# Side-chain requirements of a minibinder for a TetR-family regulator

A helical tyrosine lay at the heart of the site, touched by a methionine, a phenylalanine and a leucine of the starting 64-residue minibinder. It belonged to the target, a TetR-family transcriptional regulator from Bacillota. All structures and binding effects described here were predicted by computation, and none was measured experimentally.

Target sequence: MACRSFYLQNSIPGEEFLVRRASMKRNEKPMKERILEEALQLFSQNGYTGTSMNDIAAKLGVTKAALYKHYKSKQEILDSIVEKASEYGLPEEQQGEDFLSERQVSYDDIKTYTKEQFSYWTSEEFPSCFRRVLTLEQYRDPRMANLYQRYLAKGPVSYMEPIFEQLTKDSQKARQLVLDFYGPIFLLYSIYDGAEEKESVVDILDRHVDSFSQIFQQKATAVK

Starting binder sequence: MYDEMNPMEQFLFKQLKRLLKEYAEDPDDKRVKKRVKTLMKFFKKWMKQNGGSDDDLYELLEED

A model of the two together, with the target as the first chain:
């Protein structure tokens, strides 16, 4: 019934689509998935090294033997978390003909994408915990450092740079503009994690992303 | 159609599918509702620009 309300109010696909979603029975999560999720939460709070298999078992209200039925080690749990993160997939390195597979990307598209990326990494349970694990562990574990760079630092910059180059037609300006764009955003992840008022940080993100569009309007005018 | 999306569009499409599932589980979440509205508008525009219709979008969203 609540899905039907969203459909009617928001022009969501027809009754058939909503009925299909509603008819999916909610099942209790498999133990393997529950272990992974609770382990991720503990890793995000106490660090990988600071979490034991006993801690995970205690959190779930199960024995350590019950955990070992599903995962041979804490390392296997972490490996499964990393594998699950790749399935949620953020832009990977592009392959082949970037220009042919890349449409003209507008700044409105970048704005929508960036706001969703921030929400993904801050407010969705799995990705937000995974980001915090990478942030905690990047200085201790070379694999975590590489994943942090790929998902949260060098990777986003590298992905966005050719898009900004397309918009500005100047590769040196594009790189500086991407850094000017992402610098505040990367800081806002840290401010968000420490904030009492999470919504105020989202408002700062929105203002940054919205105001940055003026740079592309000025660029277009200057070409005249 | 999904394989014609660039990586940015593919991320947003995956987000829309997840948000629709979240909406089905908690329809009173106003943040989820607003995000679904924004992404639906984005992909209705995308479909139109790529020779598709709203119905083509709905079919694509129903694919597992």
């Amino acid at each position: 019934m609540a899905c039907r309300s969203f459909y009617l109010q928001n022009s969501i696909p027809g009754e058939e689509f909503l009925v299909r979603r509603a008819s999916m029975k909610r099942n209790e999560k498999p133990m393997k998935e529950r272990i992974l999720e609770e382990a991720l939460q503990l890793f995000s709070q106490n660090g990988y090294t600071g979490t034991s298999m006993n801690d995970i078992a205690a959190k779930l209200g199960v024995t350590k033997a019950a955990l070992y039925k599903h995962y041979k080690s804490k390392q296997e749990i972490l490996d499964s978390i990393v594998e699950k993160a790749s399935e949620y997939g953020l832009p990977e390195e592009q392959q082949g003909e970037d220009f042919l597979s890349e449409r003209q990307v507008s700044y409105d598209d970048i704005k929508t994408y960036t706001k969703e990326q921030f929400s993904y990494w801050t407010s969705e349970e799995f990705p937000s915990c995974f980001r915090r694990v990478l942030t905690l562990e990047q200085y201790r574990d070379p694999r975590m450092a590489n994943l942090y760079q790929r998902y949260l630092a060098k990777g986003p910059v590298s992905y966005m740079e050719p898009i900004f180059e397309q918009l500005t037609k100047d590769s040196q300006k594009a790189r500086q503009l991407v850094l000017d764009f992402y610098g505040p955003i990367f800081l806002l992840y840290s401010i968000y994690d420490g904030a009492e008022e999470k919504e105020s940080v989202v408002d700062i993100l929105d203002r940054h992303v919205d105001s940055f569009s003026q740079i592309f309007q000025q660029k277009a005018t200057a070409v005249k | 159609m999904y394989d014609e999306m660039n990586p940015m569009e593919q991320f947003l499409f995956k987000q829309l599918k997840r948000l629709l599932k979240e909406y089905a589980e908690d329809p009173d979440d106003k943040r989820v509702k607003k995000r679904v509205k924004t992404l639906m508008k984005f992909f209705k525009k995308w479909m139109k620009q790529n020779g598709g219709s709203d119905d083509d979008l709905y079919e694509l969203l129903e694919e597992d």

The binder's first helix set Met8, Phe11 and Leu12 against that tyrosine, Tyr113. Its second helix faced the target's acidic Asp109, Glu116 and Glu124, and its third reached target Pro13 and Phe17. Each mutant was made from and compared with the baseline, the best design up to that point.

## The amino-terminal patch and the acidic face

The mutant carrying p.Met40Leu and p.Asn50Trp, both in the second helix, scored about level with the baseline and was set aside. Met40 had rested on target Ile12, whereas the shorter, branched leucine found no lasting partner. Tryptophan, despite its bulk, only grazed target Arg103, as the asparagine had.

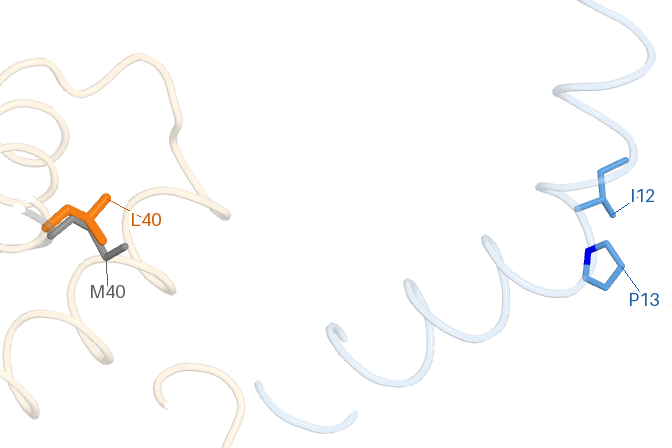
The p.Met40Leu replacement, with the old side chain in gray, the new one in orange, and target Ile12 and Pro13 in blue. Here and below, any dashes link polar atoms that lie close in one sampled model; the text counts only contacts that most of the models share.

Combining p.Tyr23Leu in the first helix with p.Leu39Phe in the second gave a design that scored far below the baseline. Tyr23 had brushed target Tyr7, and Leu39 had lain against target Glu116. The mutant could not be placed reliably on the target, so crowding by the larger phenylalanine remained a conjecture.

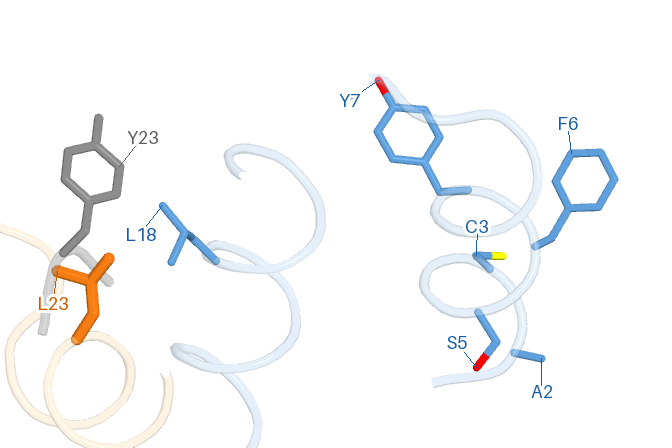
The p.Tyr23Leu replacement, with target Phe6, Tyr7 and Leu18.

With p.Pro7Lys and p.Lys21Glu in its first helix, the binder scored above the baseline, and both replacements were carried forward. Pro7 had touched target Pro91 and Gln94; lysine kept Pro91 and exchanged Gln94 for Tyr159, perhaps helped by its long, flexible chain. Position 21 skimmed target Arg21 with either charge. Neither replacement was tested alone.

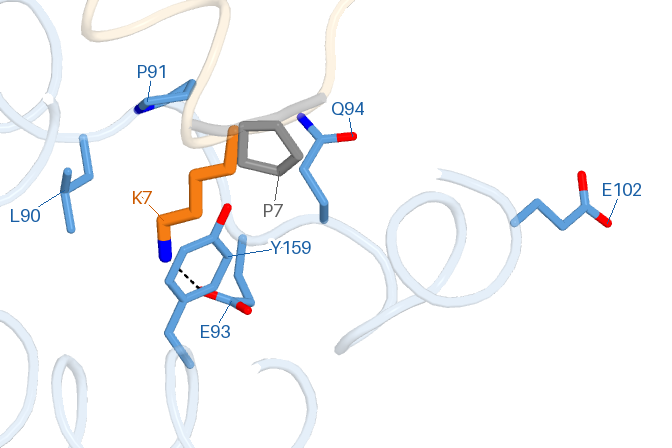
The p.Pro7Lys replacement, with target Pro91, Gln94 and Tyr159.

The pair p.Arg18His and p.Leu39Lys scored far below the new baseline. In the first helix, histidine gave up the arginine's salt bridge to target Glu124 and leaned on target Tyr88. Lys39 formed a salt bridge with target Glu116, but the binder shifted, and Met8 lost its backbone hydrogen bond to target Tyr159. The new contacts apparently failed to offset these losses.

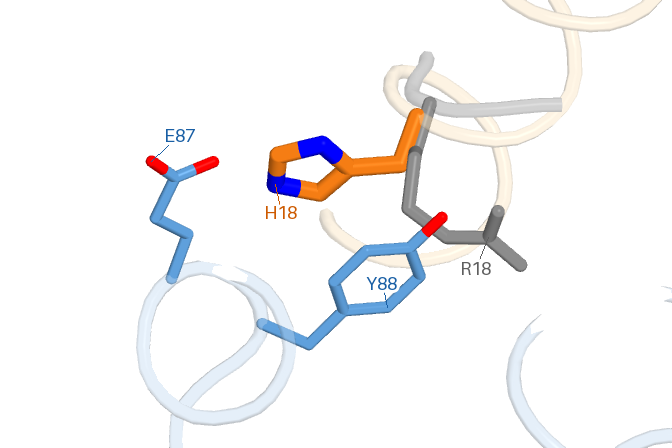
The p.Arg18His replacement near target Glu87 and Tyr88, with the old binder laid onto the new pose.

A mutant with p.Glu9Asp in the first helix and p.Lys33Gln in the second scored on a par with the baseline, which was retained. The shorter aspartate preserved the salt bridge to target Arg103. Glutamine lost the lysine's contact with target Ile12, and binder Glu4 lost a backbone hydrogen bond to target Arg103, at no evident net cost.

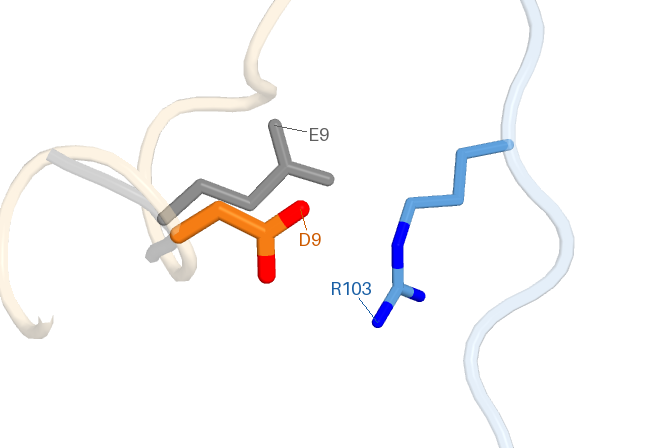
The p.Glu9Asp replacement, with target Arg103.

## The central helix and its flanking loops

Introducing p.Asn6Val, in the loop before the first helix, and p.Tyr58Asn, in the third helix, left the design scoring far below the baseline. Asn6 had contacted target Phe99 and Leu100, while Tyr58 had covered target Gly14. No dependable binding arrangement emerged. Asparagine often caps a helix and tyrosine offers a broad packing surface, so either loss could have mattered.

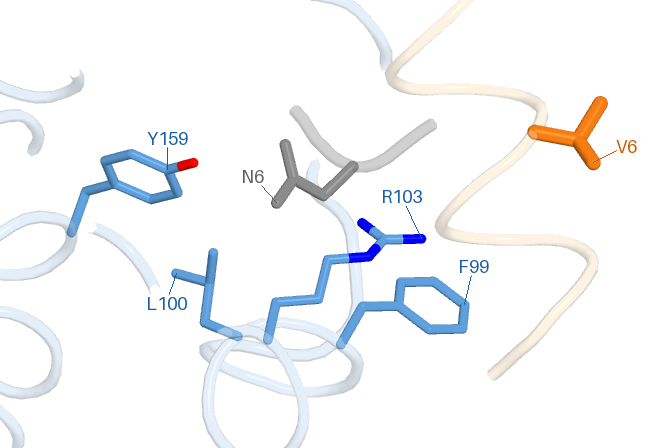
The p.Asn6Val replacement near target Phe99, Leu100 and Arg103, with the mutant laid onto the earlier design's pose.

The replacements p.Leu12Arg and p.Lys33Arg together scored far below the baseline. Leu12 had nestled among target Thr112, Tyr113 and Glu116, and Lys33 had touched target Ile12; the mutant's placement was too uncertain to assign contacts. Because position 33 had tolerated glutamine and here kept its charge, the likelier cause was a long, charged arginine in the space fitted by leucine.

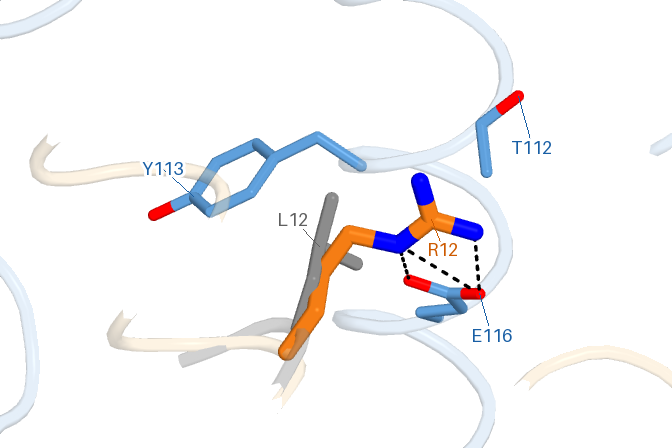
The p.Leu12Arg replacement, with target Thr112, Tyr113 and Glu116.

When p.Lys14Arg in the first helix accompanied p.Val36Ile in the second, the mutant scored much like the baseline and was not kept. Lys14 had only glanced off target Glu87 and Gly89, whereas arginine settled against Gly89 and hydrogen-bonded to its backbone. That bond brought no evident benefit, and neither residue at position 36 engaged the target steadily.

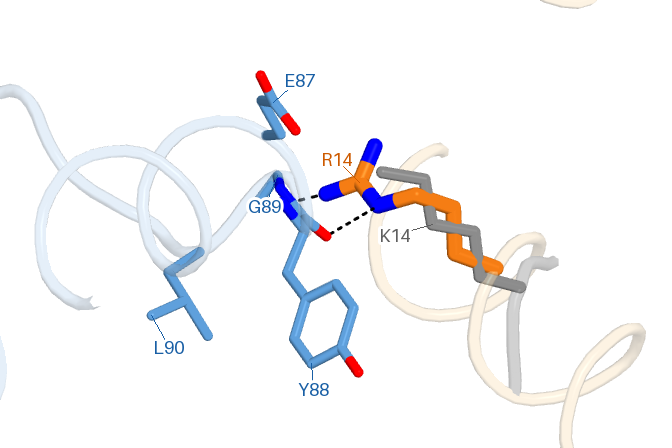
The p.Lys14Arg replacement, with target Glu87, Tyr88, Gly89 and Leu90.

The neighbouring replacements p.Asn6Tyr and p.Lys7Ile scored roughly even with the baseline, which stood. Position 6 moved from target Phe99 and Leu100 to Arg103, and isoleucine made only faint contacts where lysine had met target Pro91 and Tyr159. The binder shifted, and its Lys45 gained a possibly compensating salt bridge to target Asp109. A positive charge at position 7 thus seemed dispensable.

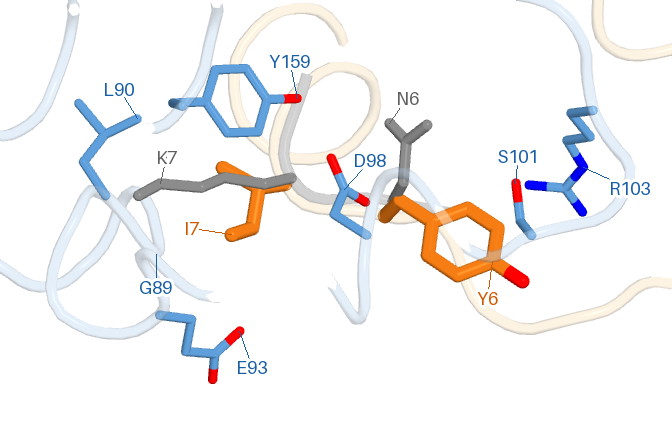
The p.Lys7Ile and p.Asn6Tyr replacements, with target Gly89, Leu90, Arg103 and Tyr159.

A design bearing p.Leu20Val in the first helix and p.Arg31Asp in the second scored level with the baseline, or nearly so, and was dropped. Valine kept the leucine's contact with target Leu18 and added Phe17 and Arg21. Aspartate lost the arginine's salt bridge to target Glu199 and scarcely reached Ser123. The effects may have been small or may have cancelled.

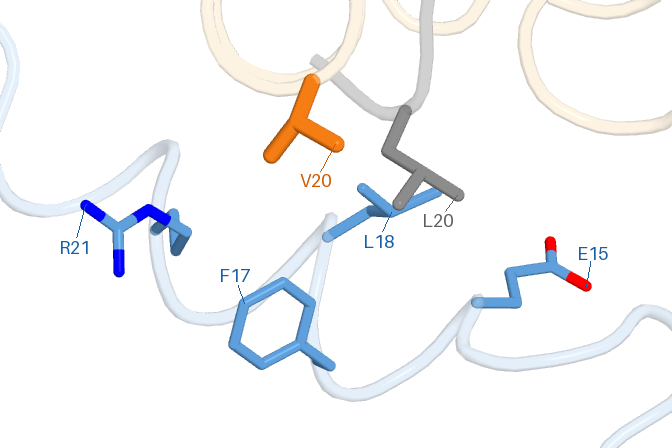
The p.Leu20Val replacement, with target Phe17, Leu18 and Arg21.

## The surface around target Tyr113 and its margins

The mutant combining p.Phe11Tyr in the first helix with p.Glu62Phe in the third scored above the baseline and took its place. Phe11 had lain against target Tyr113, Glu116, Gln117 and Tyr120. In a shifted pose, tyrosine met target Pro91, Tyr113 and Gln117 and hydrogen-bonded to the glutamine, whose amide suits a hydroxyl partner. Position 62 left target Phe17 for Pro13, Gly14 and Leu18, and binder Asn6 gained hydrogen bonds to target Asp109 and the Gln104 backbone. Either replacement could have contributed.

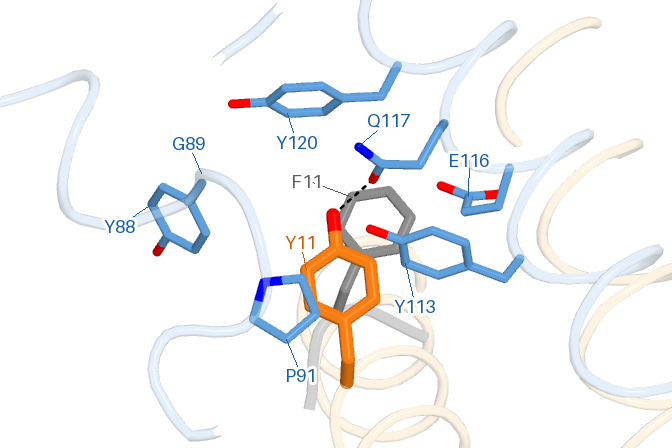
The p.Phe11Tyr replacement, with target Pro91, Tyr113, Gln117 and Tyr120.

Two first-helix replacements, p.Met8Ile and p.Tyr11Ile, scored far below this baseline. Met8 had spanned target Val105, Asp109, Ile110, Tyr113, Tyr159 and Met160, but isoleucine retained only the tyrosines. Ile11 still touched target Pro91 and Tyr113 but could not hydrogen-bond to Gln117, and binder Asn6 lost its new bonds. Short, branched side chains probably lacked the necessary reach, although the two effects were not separated.

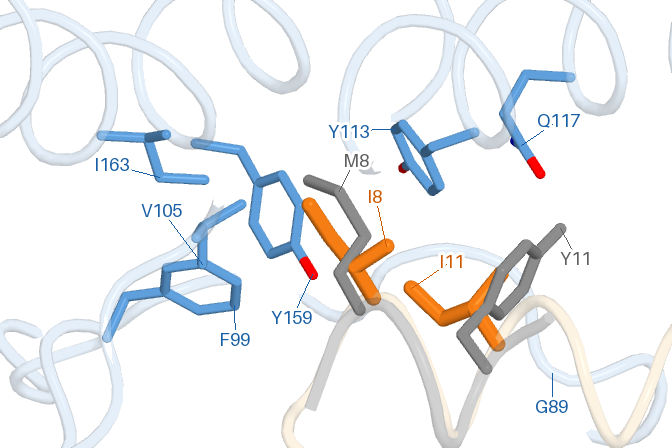
The p.Met8Ile and p.Tyr11Ile replacements, with target Val105, Tyr113, Gln117 and Tyr159.

Pairing p.Tyr11Phe with p.Lys33Gln produced a mutant that scored below the baseline. Phenylalanine regained target Glu116 and Tyr120 but lost the hydrogen bond to Gln117, and the bonds from binder Asn6 again disappeared. Gln33 let go of target Ile12, as it had earlier without apparent penalty, which pointed to the missing hydroxyl as the cause.

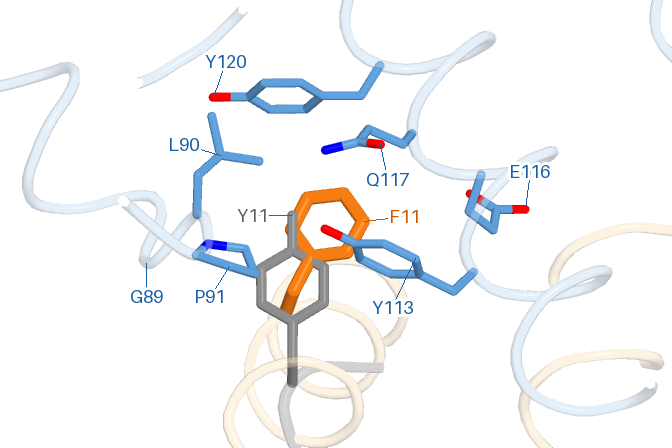
The p.Tyr11Phe replacement, with target Tyr113, Glu116, Gln117 and Tyr120.

With p.Thr38Arg in the second helix and p.Phe62Asp in the third, the mutant scored above the baseline and succeeded it. Thr38 had lacked a stable target partner. The longer arginine formed a salt bridge with target Glu116, lay along Lys115, and hydrogen-bonded to Ser119 and the Lys115 backbone. Asp62 traded the phenylalanine's contacts for target Phe17. The arginine's fit to this acidic face was a plausible explanation, though its share was not isolated.

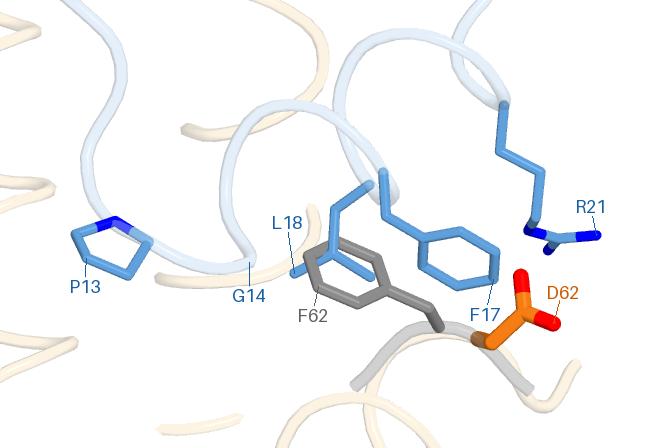
The p.Phe62Asp replacement, with target Pro13, Gly14, Phe17 and Leu18.

On that background, p.Tyr11Phe with p.Leu20Val scored below the baseline. Tyr11 had been hydrogen-bonding to both target Gln117 and the Tyr88 backbone, and phenylalanine did neither. The binder shifted, position 20 moved from target Leu18 to Phe6, and Met8 lost target Ile110 and Met160. Since valine had previously been tolerated, the hydroxyl was again the likelier factor.

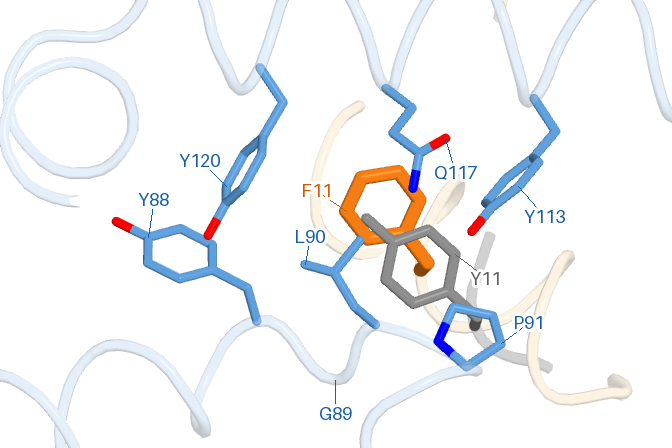
The p.Tyr11Phe replacement, with target Tyr88, Leu90, Pro91, Tyr113 and Gln117.

## The assembled interface

The best design carried p.Pro7Lys, p.Phe11Tyr, p.Lys21Glu, p.Thr38Arg and p.Glu62Asp relative to the starting binder. It scored far above that binder, and its interface was predicted with confidence.

Final binder sequence: MYDEMNKMEQYLFKQLKRLLEEYAEDPDDKRVKKRVKRLMKFFKKWMKQNGGSDDDLYELLDED

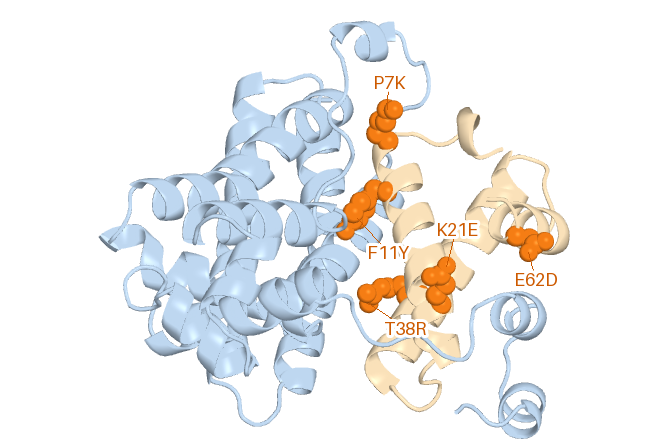
The whole final complex, with the target in pale blue, the binder in pale orange, and side chains that differ from the start as orange spheres.

The predictions favored a first helix that surrounded target Tyr113 with a long, flexible methionine at position 8, a tyrosine at 11 and a nonpolar leucine at 12. The tyrosine was best supported, since both mutants that restored phenylalanine scored below their baselines. Around this core, the favored binder presented Arg18, Arg35 and Arg38 to the acidic patch formed by target Glu116 and Glu124. It also kept a hydrogen-bonding Asn6, an aliphatic Leu39 and an aromatic Tyr58.

Binder positions 9, 14, 20, 33 and 40 appeared more permissive. The predictions disfavored isoleucine at 8 and 11, arginine at 12, and phenylalanine or lysine at 39, as well as mutants lacking Arg18, Tyr23 or Tyr58, although each case involved paired replacements. Overall, they favored a closely fitted nonpolar core, a hydroxyl within reach of target Gln117, and long basic side chains along the acidic rim.